Nanobody design against a Microbacterium DUF6984 domain-containing protein

Target sequence: MCAGRSREGFREIRAEEAALLERLLAREFPGSAELREQLRTITLAEIDADGSLRLSTRSSVRAAVGRRIPVEASYVDRDRVRVHLLLHVVDGYLDELEVLREDSGPIMSRPADQAELDFDQA

Starting nanobody, numbered sequentially along the chain: EVQLVESGGGVVQPGGSLRLSCVASRISVEYKTMAWYRQTPGNQRDWLATILASGSTYYADSVKGRFTVSRDNAKNTVYLQMNSLRPEDTALYYCRDIRLGYWGQGTLVTVSS

Predicted starting complex, target first:
């Protein structure tokens, strides 16, 4: 399997993006250690205006997660509508950070700027 | 090429129930965040309910407790169960993948005494 590191639109991760993904992966769950290792060599591409990211790792370490979306977090936007963060893992590899506002309106406050995130119980 | 086809609309009396269906083709609804909206003439579409890729569900205050969104992956279909219908629920109802710009033709629900 060739990695997509040279694919159009993929770039180096920024510090705030790395910090957000590290927060999402900080909790222990099946495969979490392997996913944190994958983050070390991550590149990413922006997929939409909401800040969703396609993820590509150079790591060969597969994570044995129990579900496709092992991490679901959220926060309340400035107008009290909830923004959701879903971390997709496909075939044992980080695949996508899905970011969306539940009413599909524009996101007013960025996930990276949130001091606290609400996590669904794994 | 991608199509979302809504059906199940009709005329019901206040207090009645309907189940709307949204059948997808050329895309899978599995692991997609899907949502329902409605529109009355001259107005923008109003968000009603969302089923996240994870299966978690969320509702607008106006329909919470009365409407339920669900998904059947085997039939590639998303449903909206509407109970305790009111005249103000009269509208054209749409489903979509919340991240993509595809809209179907909608299905008309009329609630009248």
């Amino acid at each position: 399997m060739c990695a997509g590191r040279s694919r159009e639109g993929f770039r180096e991760i920024r510090a705030e993006e790395a910090a957000l993904l590290e927060r999402l992966l900080a909790r222990e769950f099946p495969g979490s250690a392997e996913l944190r290792e994958q983050l070390r060599t991550i590149t990413l591409a922006e997929i939409d205006a909401d800040g969703s990211l396609r993820l590509s790792t150079r790591s060969s370490v597969r994570a044995a997660v129990g579900r496709r979306i092992p991490v679901e977090a959220s926060y309340v936007d400035r107008d009290r509508v909830r923004v959701h963060l879903l971390l997709h893992v496909v075939d044992g590899y980080l695949d996508e950070l899905e970011v969306l506002r539940e009413d599909s309106g524009p996101i007013m406050s960025r996930p990276a700027d949130q001091a606290e995130l609400d996590f669904d119980q794994a | 090429e991608v199509q979302l086809v809504e059906s199940g609309g009709g005329v019901v009396q206040p207090g009645g129930s309907l189940r709307l269906s949204c059948v997808a083709s050329r895309i899978s609804v599995e692991y997609k965040t899907m949502a329902w909206y409605r529109q009355t003439p001259g107005n923008q579409r109003d968000w009603l309910a969302t089923i996240l890729a994870s299966g978690s569900t969320y509702y607008a205050d106006s329909v919470k407790g009365r409407f339920t969104v669900s998904r059947d992956n085997a039939k590639n279909t998303v449903y909206l169960q509407m109970n305790s219908l009111r005249p103000e629920d009269t509208a054209l109802y749409y489903c979509r993948d919340i991240r993509l710009g595809y809209w179907g033709q909608g299905t008309l629900v009329t609630v009248s005494s």

All structures and binding effects here are computed predictions, not measurements.

Trial 1. What follows from tyrosine in place of the binder's Thr33 and methionine in place of Ala53? Thr33 hydrogen-bonds to target Glu98 and rests against Leu100, while Ala53 grazes target Ile69, Leu86, His88 and Glu98.

Prediction: The pair is computed to be strongly unfavorable, and no reliable binding arrangement emerges. Either larger side chain may cause crowding. The starting design remains the parent, the best so far.

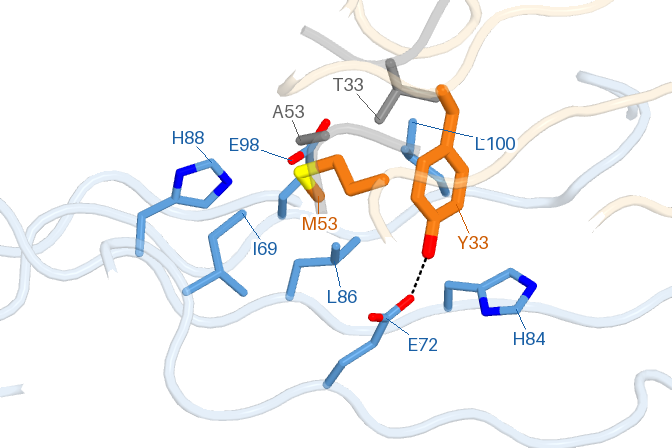
Tyr33 and Met53 with target Ile69, Leu86, Glu98 and Leu100, showing old side chains in gray, new ones in orange and the target in blue. Each close-up shows one of several predicted models, with close polar atoms joined by dashes; the description keeps to bonds found in a majority of the models.

Trial 2. How does the binder fare with glycine in place of Ser56, which hydrogen-bonds to target Glu72, and phenylalanine in place of Arg99, which forms salt bridges with target Asp48, Glu96 and Glu98?

Prediction: Together they are predicted to diminish binding. Gly56 makes no lasting contact, Phe99 lies against target Ser52 and Glu98, and binder Ile98 leaves target Ser104. Either lost polar interaction could be responsible.

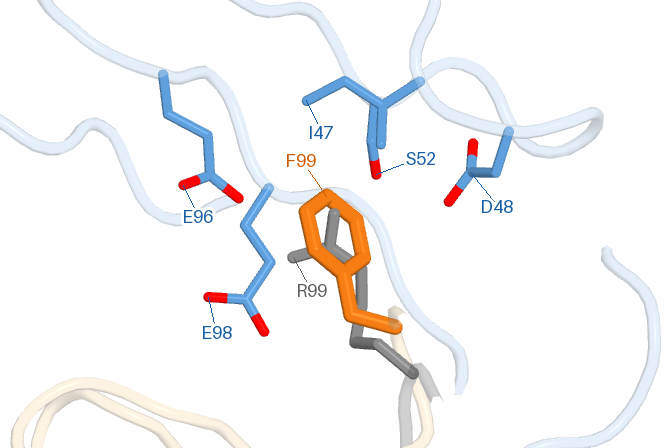
Phe99 with target Asp48, Ser52, Glu96 and Glu98.

Trial 3. What about tyrosine in place of binder Ser56, the hydrogen-bond partner of target Glu72?

Prediction: This is computed to be unfavorable. The ring touches Glu72 without hydrogen-bonding, and binder Trp47 loses its bond to the target's Glu102 backbone. A short hydroxyl side chain seems to suit the carboxylate better.

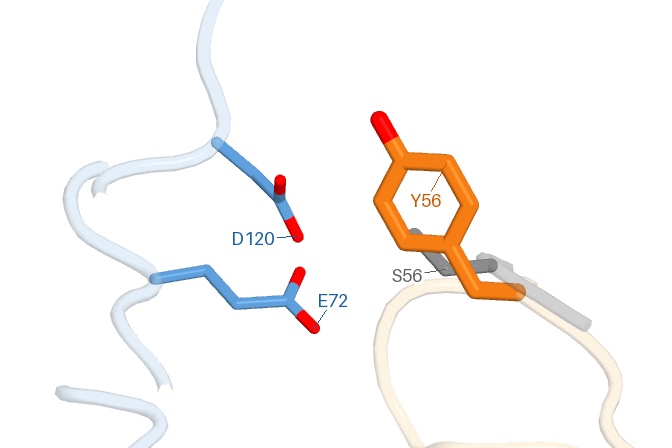
Tyr56 with target Glu72 and Asp120.

Trial 4. What does tyrosine do in place of binder Arg99, which pairs with target Asp48, Glu96 and Glu98?

Prediction: It is predicted to diminish binding sharply. Tyr99 touches target Ile47, Ser52 and Glu98 and hydrogen-bonds to Glu96, while binder Ile98 leaves target Ser104. A neutral ring apparently cannot replace a positive charge in this acidic patch.

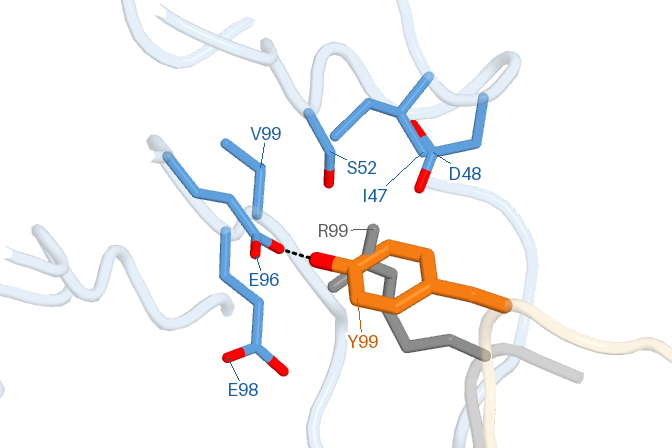
Tyr99 with target Ile47, Asp48, Glu96 and Glu98.

Trial 5. Binder Tyr31 lies against target Arg68. What happens with asparagine in place of Tyr31?

Prediction: The change is computed to be unfavorable. Asn31 still touches Arg68, so the contacts alone do not explain this, though an aromatic face may suit arginine better than a small amide.

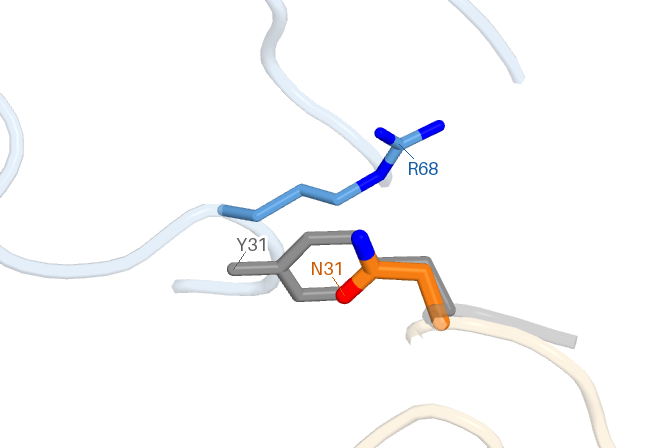
Asn31 with target Arg68.

Trial 6. What comes of aspartate in place of binder Tyr31, beside target Arg68, with tryptophan in place of Leu52, which nestles against target His84 and Leu86?

Prediction: The combination is computed to be highly unfavorable, leaving the binder without a dependable placement. Losing the ring at 31 or crowding the target's strands at 52 could each contribute.

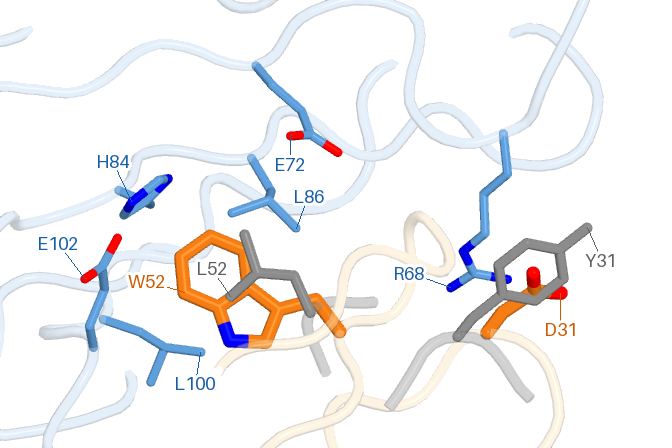
Asp31 and Trp52 with target Arg68, His84 and Leu86.

Trial 7. Binder Thr50 hydrogen-bonds to the target's Glu102 backbone, and binder Ala53 brushes target Ile69, Leu86, His88 and Glu98. What of asparagine in place of Thr50 and histidine in place of Ala53?

Prediction: These changes are predicted to diminish binding greatly, and no convincing complex forms. Bulk at 53 is again a suspect, but the change at 50 may matter too.

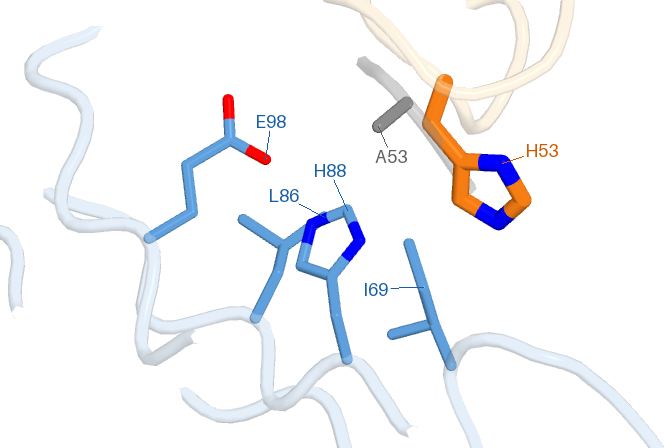
His53 with target Ile69, Leu86, His88 and Glu98.

Trial 8. What results from tyrosine in place of binder Leu52 and leucine in place of Tyr58? Both original residues touch target His84, with Leu52 also reaching Leu86 and Tyr58 reaching Glu102.

Prediction: The exchange is computed to be very unfavorable. The binder docks differently, with Tyr52 against target Glu72 and Asp120 and Leu58 against target Asp118. The fit around His84 probably depends on side-chain shape.

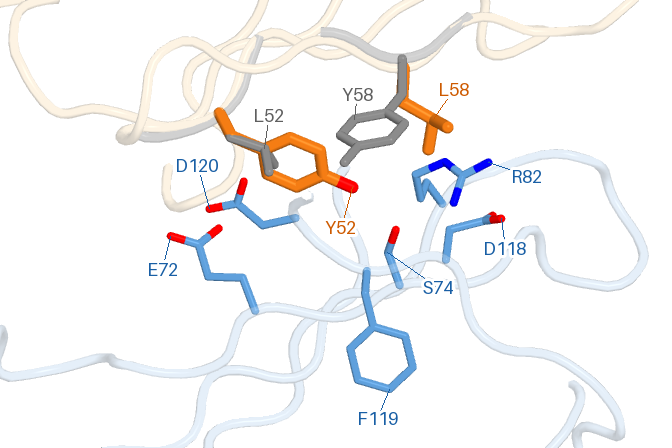
Tyr52 and Leu58 with target Glu72, Asp118 and Asp120, with the parent superimposed.

Trial 9. Binder Ser54 hydrogen-bonds to target Glu72. How does lysine in place of Ser54 compare?

Prediction: Lysine is predicted to diminish binding severely. It bonds to the target's Gln121 backbone but sits against target Arg67, where like charges probably repel. Binder Ser56 also loses target Glu72, and binder Arg99 its salt bridge to target Glu98.

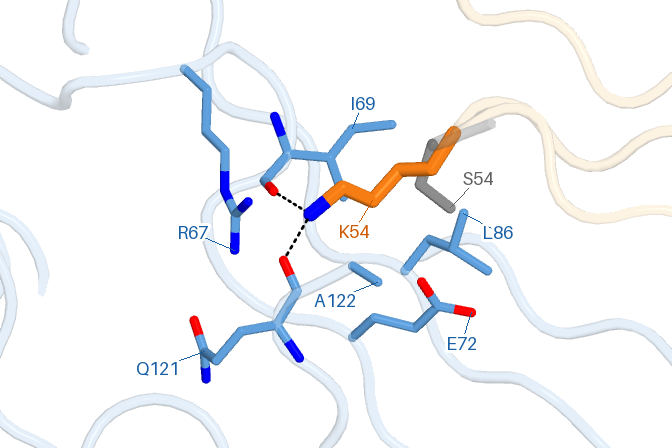
Lys54 with target Arg67, Glu72 and Gln121.

Trial 10. What is the effect of glutamate in place of binder Thr50, bonded to the target's Glu102 backbone, and valine in place of Tyr58, which touches target His84 and Glu102?

Prediction: The pair is computed to be strongly unfavorable, with no trustworthy binding mode. An acid near target Glu102 and Asp103 may be repelled, and valine offers less surface than tyrosine, but the effects cannot be separated.

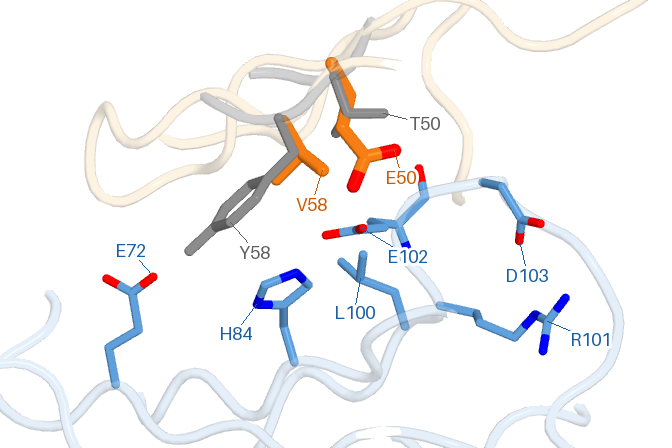
Glu50 and Val58 overlaid on the parent complex, with target His84, Glu102 and Asp103.

Trial 11. What happens with lysine in place of binder Arg99, the salt-bridge partner of target Asp48, Glu96 and Glu98?

Prediction: Lysine is predicted to boost binding, and this design becomes the parent. Lys99 forms salt bridges with target Asp48 and Asp50 and hydrogen-bonds to target Ser52 and the Val99 backbone. Its compact ammonium group keeps the charge and may fit this polar niche better.

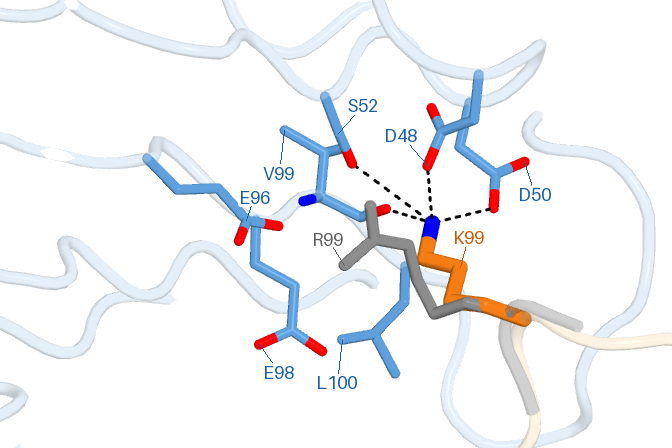
Lys99 with target Asp48, Asp50, Ser52 and Val99.

Trial 12. With Lys99 present, what does asparagine do in place of binder Tyr31, the neighbor of target Arg68?

Prediction: Once more it is predicted to diminish binding, although Asn31 still reaches Arg68. Seeing this in both parents suggests that the ring itself is useful.

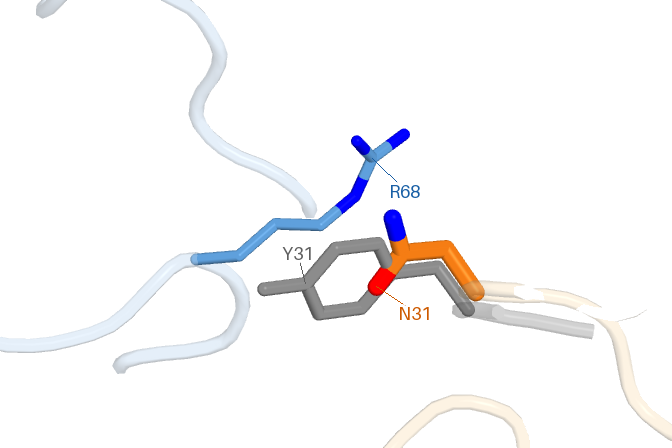
Asn31 with target Arg68.

Trial 13. What about serine in place of binder Thr33, which bonds to target Glu98 and touches Leu100, with aspartate in place of Gly55, which has no persistent target contact?

Prediction: The pair is computed to be roughly neutral, so the parent stays. Ser33 keeps the hydrogen bond but loses Leu100, and binder Ile98 leaves target Glu102. Asp55 makes no lasting contact, which may explain why it is tolerated.

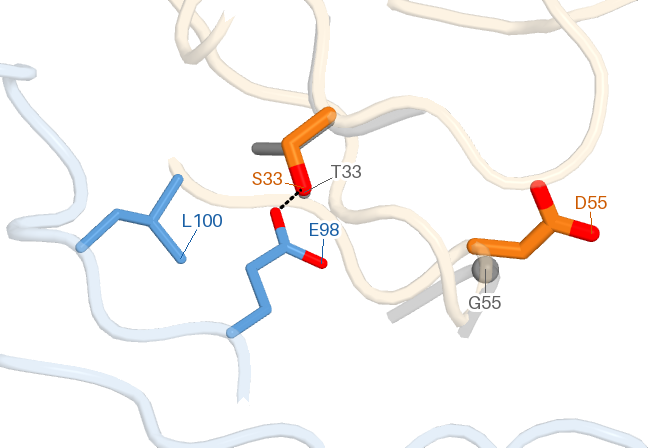
Ser33 and Asp55 with target Glu98 and Leu100.

Trial 14. Binder Ala53 lightly touches target Ile69, Leu86, His88 and Glu98. What follows from tyrosine in place of Ala53?

Prediction: Binding is predicted to diminish greatly. Tyr53 hydrogen-bonds to target Arg68 and presses against Ile69 and His88, but binder Tyr31, Thr33 and Ser54 lose their interactions with target Arg68, Glu98 and Ile69, respectively. The ring seems to gain contacts by displacing its neighbors.

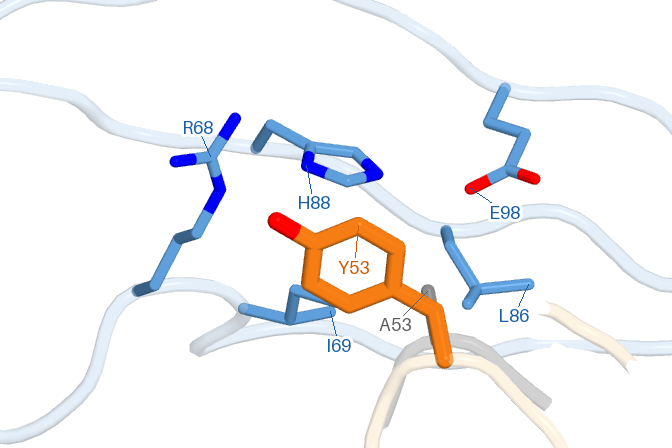
Tyr53 with target Arg68, Ile69 and His88.

Trial 15. How does leucine fare in place of binder Lys99, which engages target Asp48, Asp50, Ser52 and Val99?

Prediction: It is computed to be highly unfavorable. Leu99 touches only target Ile47, and binder Trp47, Ser54 and Ser56 lose their interactions with the target's Glu102 backbone, Ile69 and Glu72, respectively. The charge at 99 probably helps anchor the wider interface.

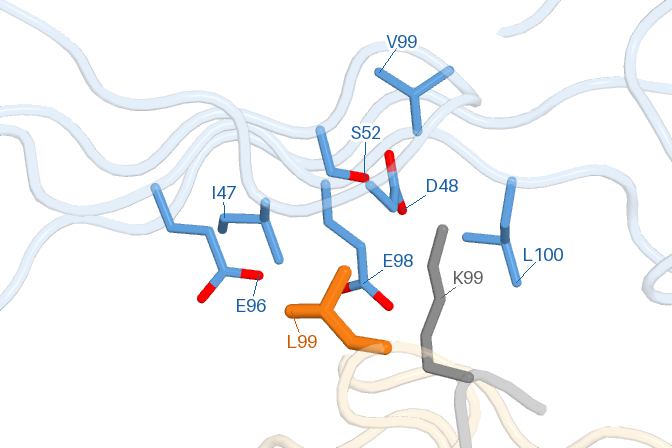
Leu99 with target Ile47, Asp48 and Ser52.

Trial 16. What comes of proline in place of binder Thr33, which bonds to target Glu98 and touches Leu100, and glycine in place of Ala53, which skims target Ile69, Leu86, His88 and Glu98?

Prediction: Together they are computed to be favorable, and both are kept. Pro33 rests against target Glu98 and Leu100 without the hydrogen bond, Gly53 grazes target Ile69 and Leu86, and binder Ile98 leaves target Glu102. Proline may stiffen its loop and glycine may ease crowding, but neither is tested alone.

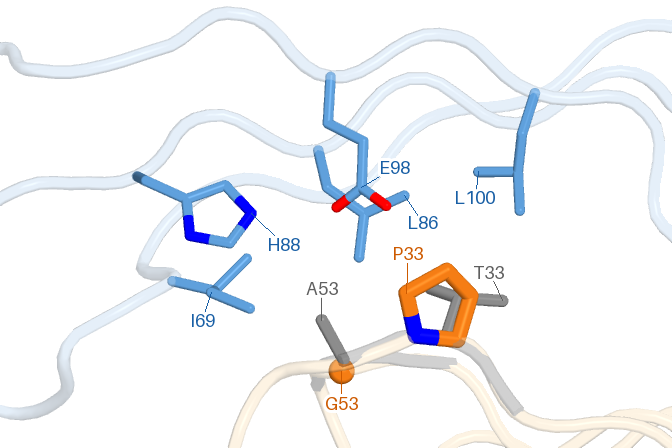
Pro33 and Gly53 with target Ile69, Leu86, Glu98 and Leu100.

The best design carries Pro33, Gly53 and Lys99, and is predicted to bind far better than the starting nanobody.

Final sequence: EVQLVESGGGVVQPGGSLRLSCVASRISVEYKPMAWYRQTPGNQRDWLATILGSGSTYYADSVKGRFTVSRDNAKNTVYLQMNSLRPEDTALYYCRDIKLGYWGQGTLVTVSS

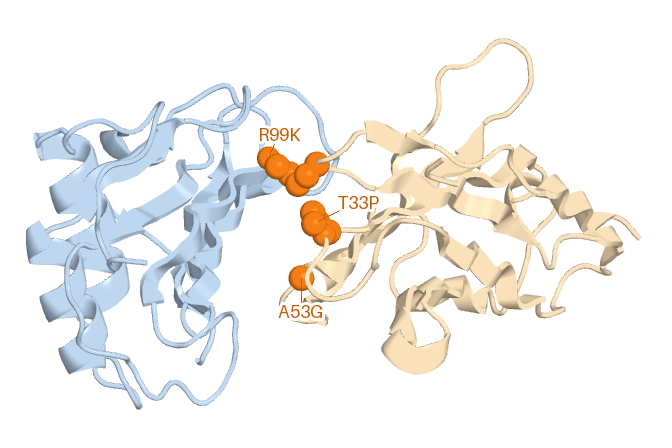
The final complex, with the target in pale blue, the binder in pale orange and changed side chains as orange spheres.

The predictions favor a positive charge at binder position 99, preferably lysine, facing target Asp48 and Asp50. They favor compact residues at 33 and 53, best as proline with glycine, and small hydroxyl side chains at 54 and 56 for target Glu72. Binder Tyr31 suits target Arg68, while binder Leu52 and Tyr58 cover target His84. Binder Tyr37, Trp47, Thr50, Arg96 and Ile98 hold the target loop from Glu102 to Ser104, though of these only Thr50 is varied. Support for keeping Thr50, Leu52 and Tyr58 comes from paired changes.

The predictions argue against uncharged residues at binder position 99, bulk at 53, lysine at 54 near target Arg67, tyrosine at 56 and giving up the ring at 31.